# Mutating a minibinder against a DUF1349 protein

A lone tryptophan sits among the aliphatic, aromatic and charged residues of a strand-rich site on the target, a DUF1349-domain-containing protein from Leotiomycetes.

Target sequence: MSRLAFNSSTTSPPPPPSSTSFKLIAQPKTDIWRKVGPPEVSRFNAPILYKKITLSSFQRMRVTVSANWDTLYDQGGLILVIPQPDGTKKWVKSQIEFFQDEPFISTVSADRGADMSLLQTELKGERKNEVTLEFRKEHNALWVYVVDGEKRVPIREVTWVFGGGEDQDCWVGVFAARPGIDAQDKNRGLAVDFKGFELDVM

Starting minibinder, 82 residues: MRRRIGLGDLDDKFGIDQDVSGVSAADRFEQAYSIVMAAAADDPTDAELLEFAREMGRQFALSPEDLAELQAESLRKYRERR

The binder's N-terminal loop runs along target L199 to V201, its short strand pairs with target I48 and Y50, and its first helix covers target F22 to I25. All structures and outcomes here are computed, and none has been tested by experiment. Each step is compared with the parent, the best design so far.

## Step 1: I5->R/G6->Y

Predicted affinity falls. Binder I5 lies against target K51, L199 and V201 and forms a backbone hydrogen bond with L199, while G6 only grazes K51. Neither replacement holds a contact, and the binder shifts. Lost nonpolar packing is a plausible cause, although the two loop mutations cannot be separated.

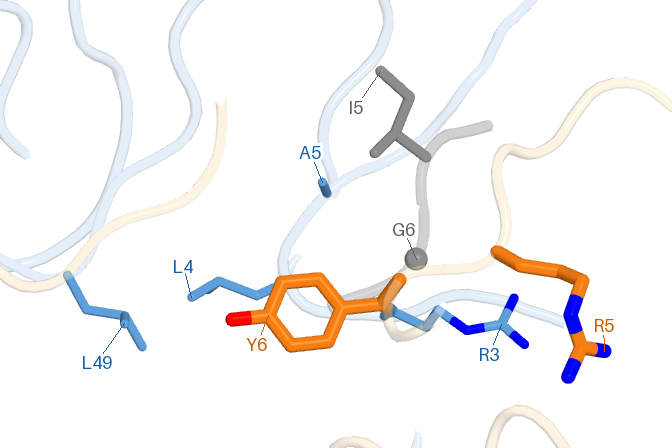
I5->R/G6->Y near target R3, L4, A5 and L49, with the parent overlaid on the new pose, old side chains gray, new ones orange and target residues blue. In every panel, a dashed line is a polar contact in that particular model; the text goes by what most predictions agree on, which may be fewer bonds.

## Step 2: A41->M

This variant comes out far behind in the prediction. Binder A41, in the first helix, just reaches target T20, and with methionine the binder cannot be placed reliably. There may be too little room for a long side chain.

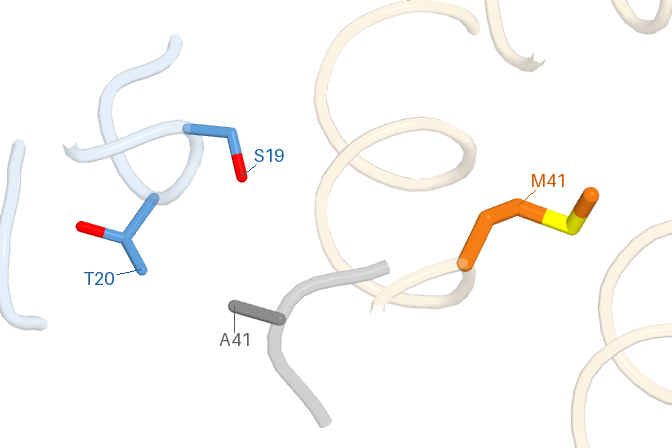
A41->M superposed on the parent's pose, beside target S19 and T20.

## Step 3: I5->E

The mutation is predicted to destabilize the complex. Glutamate keeps the backbone bond to target L199 and still touches L199 and V201. However, the pose moves, and both this residue and binder L7 lose contact with target K51. A carboxylate probably suits this largely nonpolar patch less well than isoleucine, despite the nearby lysine.

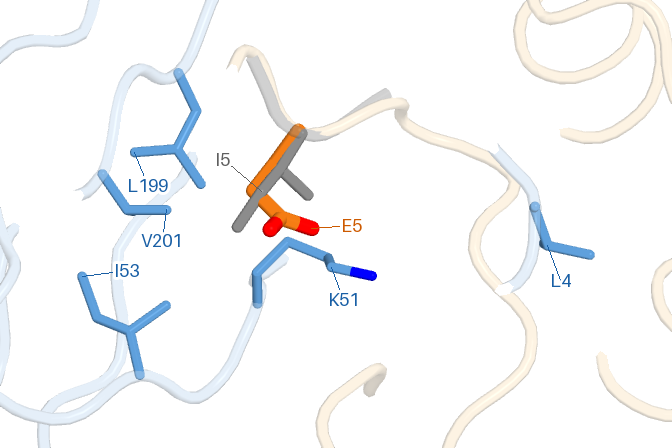
I5->E among target L4, K51, I53, L199 and V201.

## Step 4: Q31->Y

Predicted affinity is much lower. From the first helix, binder Q31 rests on target L24 and I25 and hydrogen-bonds to the I25 backbone. Tyrosine touches target K23 and I25 without that bond, and binder D17, V23 and D27 lose packing as the pose changes. The bulky ring may displace the helix.

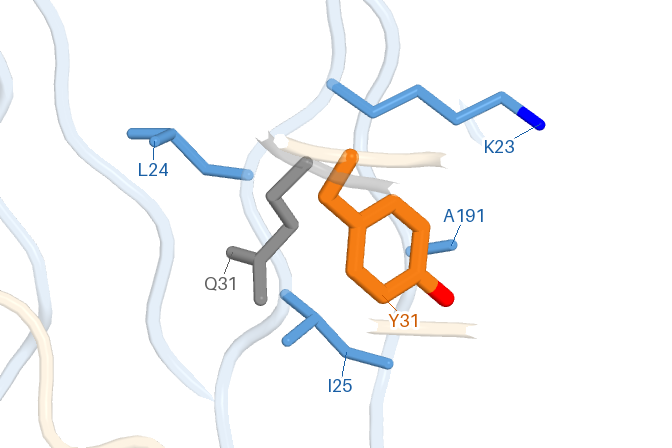
Q31->Y with target K23, L24, I25 and A191.

## Step 5: R2->A/R4->N

Predicted affinity falls sharply. In the parent's N-terminal loop, R2 touches target D200, and R4 forms salt bridges with target E198 and D200. The variant has no dependable pose. Those bridges probably outweigh any repulsion from nearby target R60 and R136, but neither mutation is tested alone.

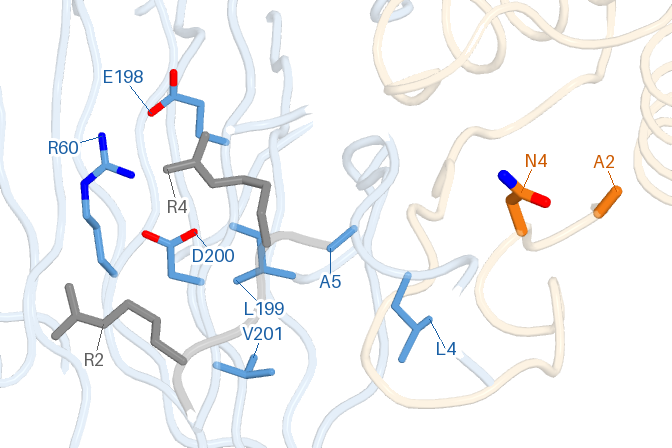
R2->A/R4->N superposed on the parent's pose, near target R60 and E198 to V201.

## Step 6: L10->E

The variant is expected to be a weaker binder. Neither side chain at this loop position makes a lasting target contact, so direct interactions do not explain the result. The pose does shift, breaking the backbone bond between binder R3 and target V201.

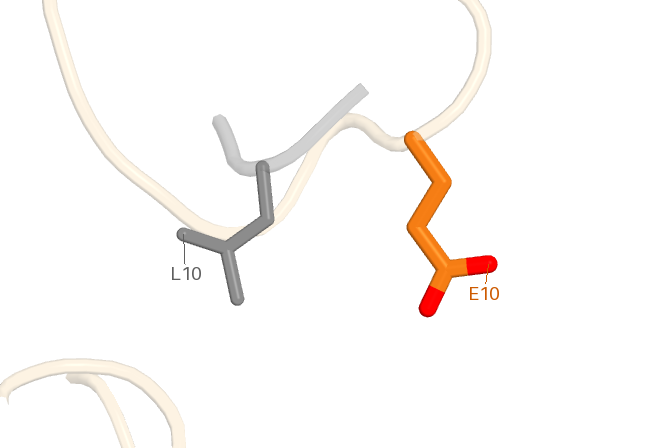
L10->E, with the parent overlaid on the new pose and no target residue close enough to draw.

## Step 7: F14->L/I16->L

Predicted affinity rises, and this variant becomes the parent. Binder L14, just before the strand, covers target L49 and K51 as phenylalanine does. Within the strand, L16 exchanges isoleucine's packing against target L49 for glancing contacts with L24 and I48 to Y50. These contacts offer no clear reason for the gain.

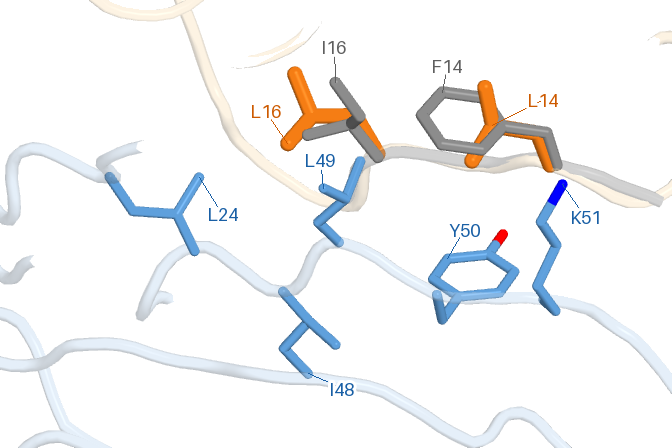
F14->L/I16->L beside target L24 and I48 to K51.

## Step 8: G22->K

Lysine comes out ahead in the prediction and is carried forward. Like glycine, it only brushes target Q27 from its loop. The new contacts lie elsewhere: binder F29 meets target R3 and L4, and binder D66 forms a salt bridge with target R3. The benefit may therefore be indirect, perhaps through a less flexible loop.

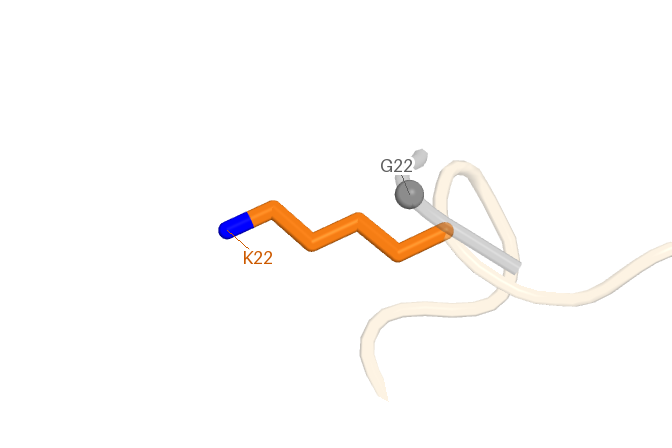
G22->K, with no target residue near enough to show.

## Step 9: G15->N/L16->I

Together these mutations are predicted to stabilize the complex, and both enter the parent. Binder N15 retains glycine's strand pairing with target Y50, while its side chain lies against Y50 and hydrogen-bonds to that residue's backbone. The restored I16 again presses on target L49. Either mutation could help, and the gain comes despite a lost backbone bond between binder K13 and target K52.

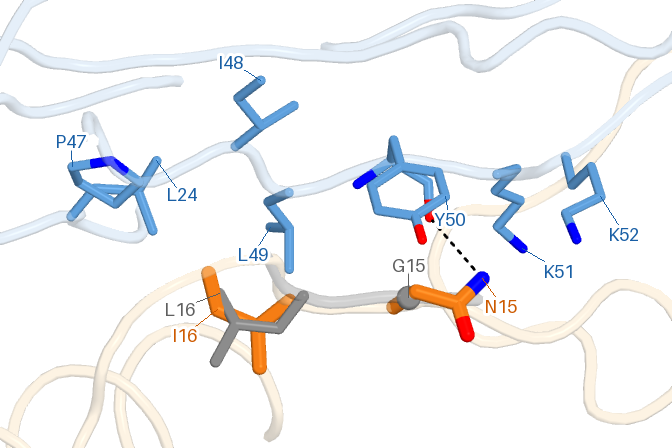
G15->N/L16->I alongside target L24 and P47 to K52.

## Step 10: N15->Y/Q31->I

Predicted affinity is about the same, so the parent stays. Binder Y15 gives up asparagine's extra hydrogen bond but contacts target Y50 and K52. Binder I31 touches target K23 and I25 without glutamine's bond. Unless Y15 masks a loss, this suggests that tyrosine's bulk matters more in step 4 than the missing bond.

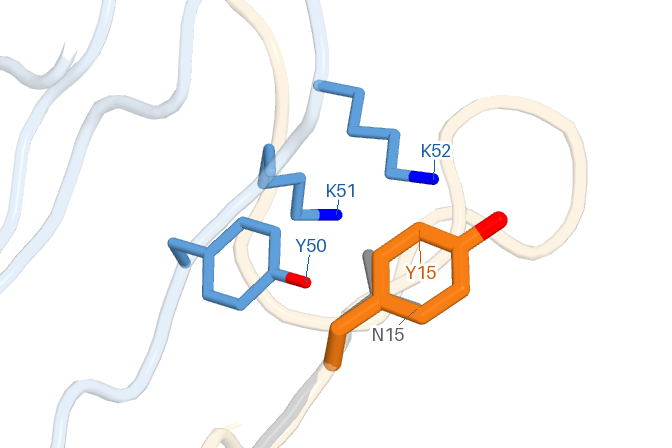
N15->Y beside target Y50, K51 and K52.

## Step 11: N15->W/A26->Q

The pair comes out roughly level in the prediction and is not kept. Binder W15 preserves strand pairing and packing with target Y50, and Q26, in the first helix, adds a hydrogen bond to the backbone of target R3. Losing asparagine's side-chain bond may offset that addition.

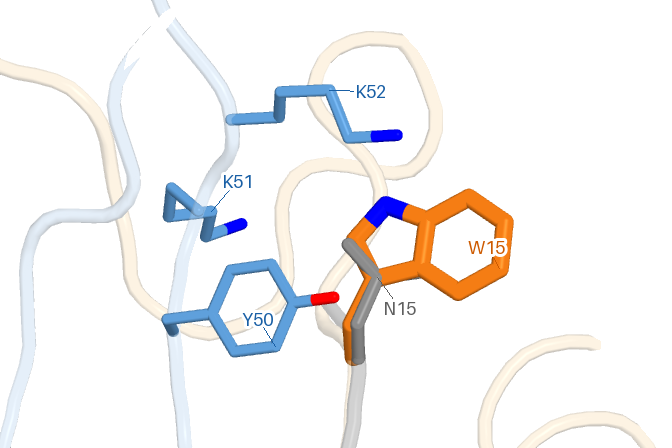
N15->W with target Y50, K51 and K52.

## Step 12: K13->Y/E30->F

A much weaker binder is expected. The parent's loop residue K13 only skims target Y50 to K52, whereas its helical E30 touches target K23 and I25 and forms a salt bridge with K23. No reliable pose emerges for the variant. Removing the charge pair is a likely cause, though Y13 may contribute.

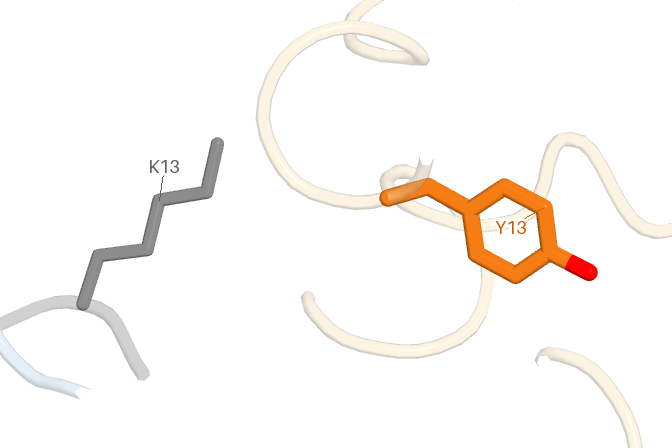
K13->Y superposed on the parent's pose, with no target residue in drawing range.

## Step 13: D17->N

Predicted affinity hardly changes, and the parent keeps D17. Both residues pair through the backbone with target I48 and lean on the site's tryptophan, W171. The negative charge appears dispensable at this strand position.

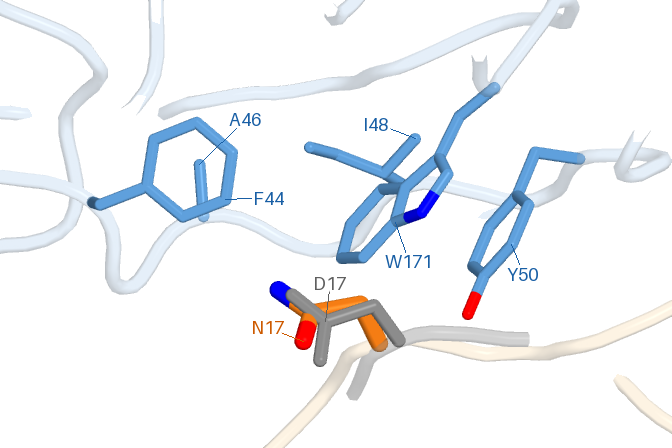
D17->N among target F44, A46, I48, Y50 and W171.

## Step 14: R3->F/R76->Q

Predicted affinity is lower. Binder R3 makes a backbone bond with target V201, but F3 bonds to L199 instead, and binder R4 loses its packing against target E198. Position 76, in the binder's third helix, has no persistent contact in either form. The N-terminal loop seems to slip out of register, although neither mutation is isolated.

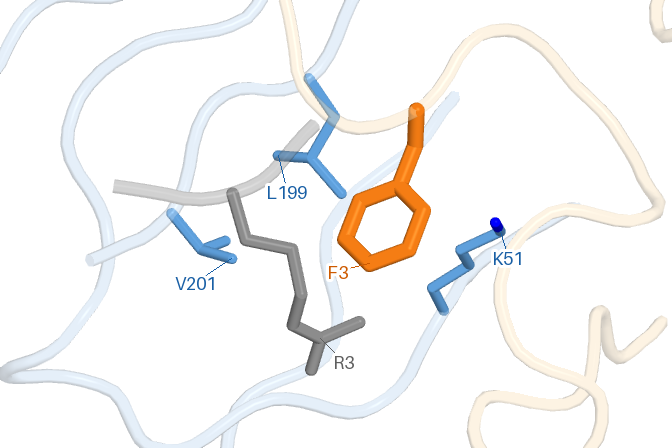
R3->F near target K51, L199 and V201, with the parent overlaid on the new pose.

## Step 15: R2->E/N15->L

The prediction is essentially unchanged, and the parent stands. Binder E2 touches target Q59 and M202 but trades one like-charged target neighbor, R136, for another, D200. Binder L15 maintains pairing and packing with target Y50. Tolerance at binder position 2 hints that R4 is the greater loss in step 5.

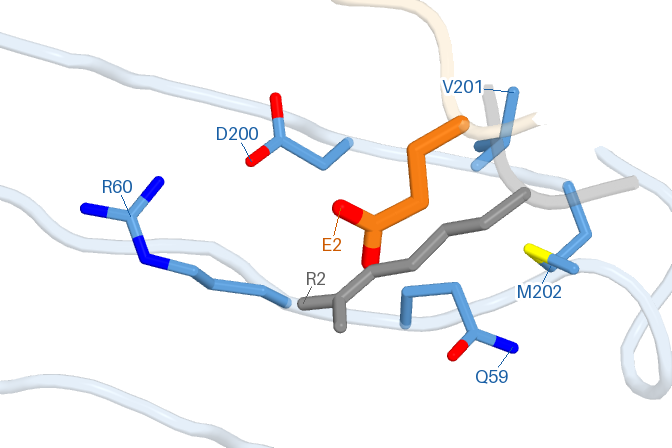
R2->E near target Q59, R60 and D200 to M202.

## The design carrying F14->L/G15->N/G22->K

The best design is the variant from step 9, whose predicted affinity is much higher than that of the start.

Its sequence: MRRRIGLGDLDDKLNIDQDVSKVSAADRFEQAYSIVMAAAADDPTDAELLEFAREMGRQFALSPEDLAELQAESLRKYRERR

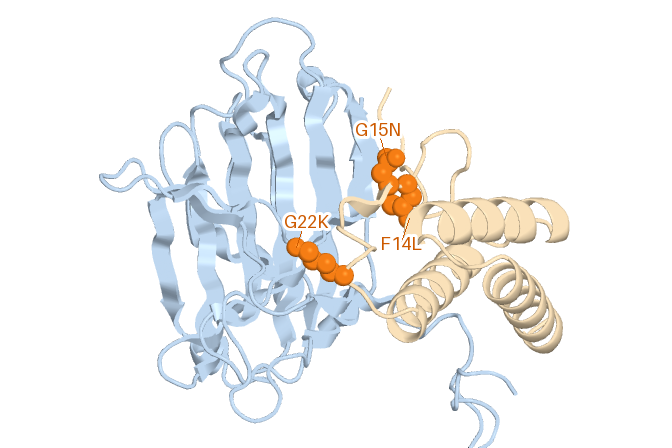
The whole final complex, with the target pale blue, the binder pale orange and the side chains of F14->L/G15->N/G22->K as orange spheres.

## What this target wants from a binder

The predictions favor backbone pairing along two target segments, I48 to Y50 and L199 to V201. At the first, they favor aliphatic side chains at binder positions 14 and 16, over target L49. Binder position 15 accepts varied side chains against target Y50, and position 17 takes aspartate or asparagine against W171. At the second, they favor nonpolar I5 on the binder and probably a positive R4 facing target E198 and D200.

In the binder's first helix, the preferred pattern appears to be an acid at 30 opposite target K23, a medium-sized residue at 31 and a small one at 41. Lysine is favored over glycine at binder position 22. The predictions argue against glutamate at binder positions 5 and 10, tyrosine at 31, methionine at 41, and mutations that move the N-terminal loop out of register.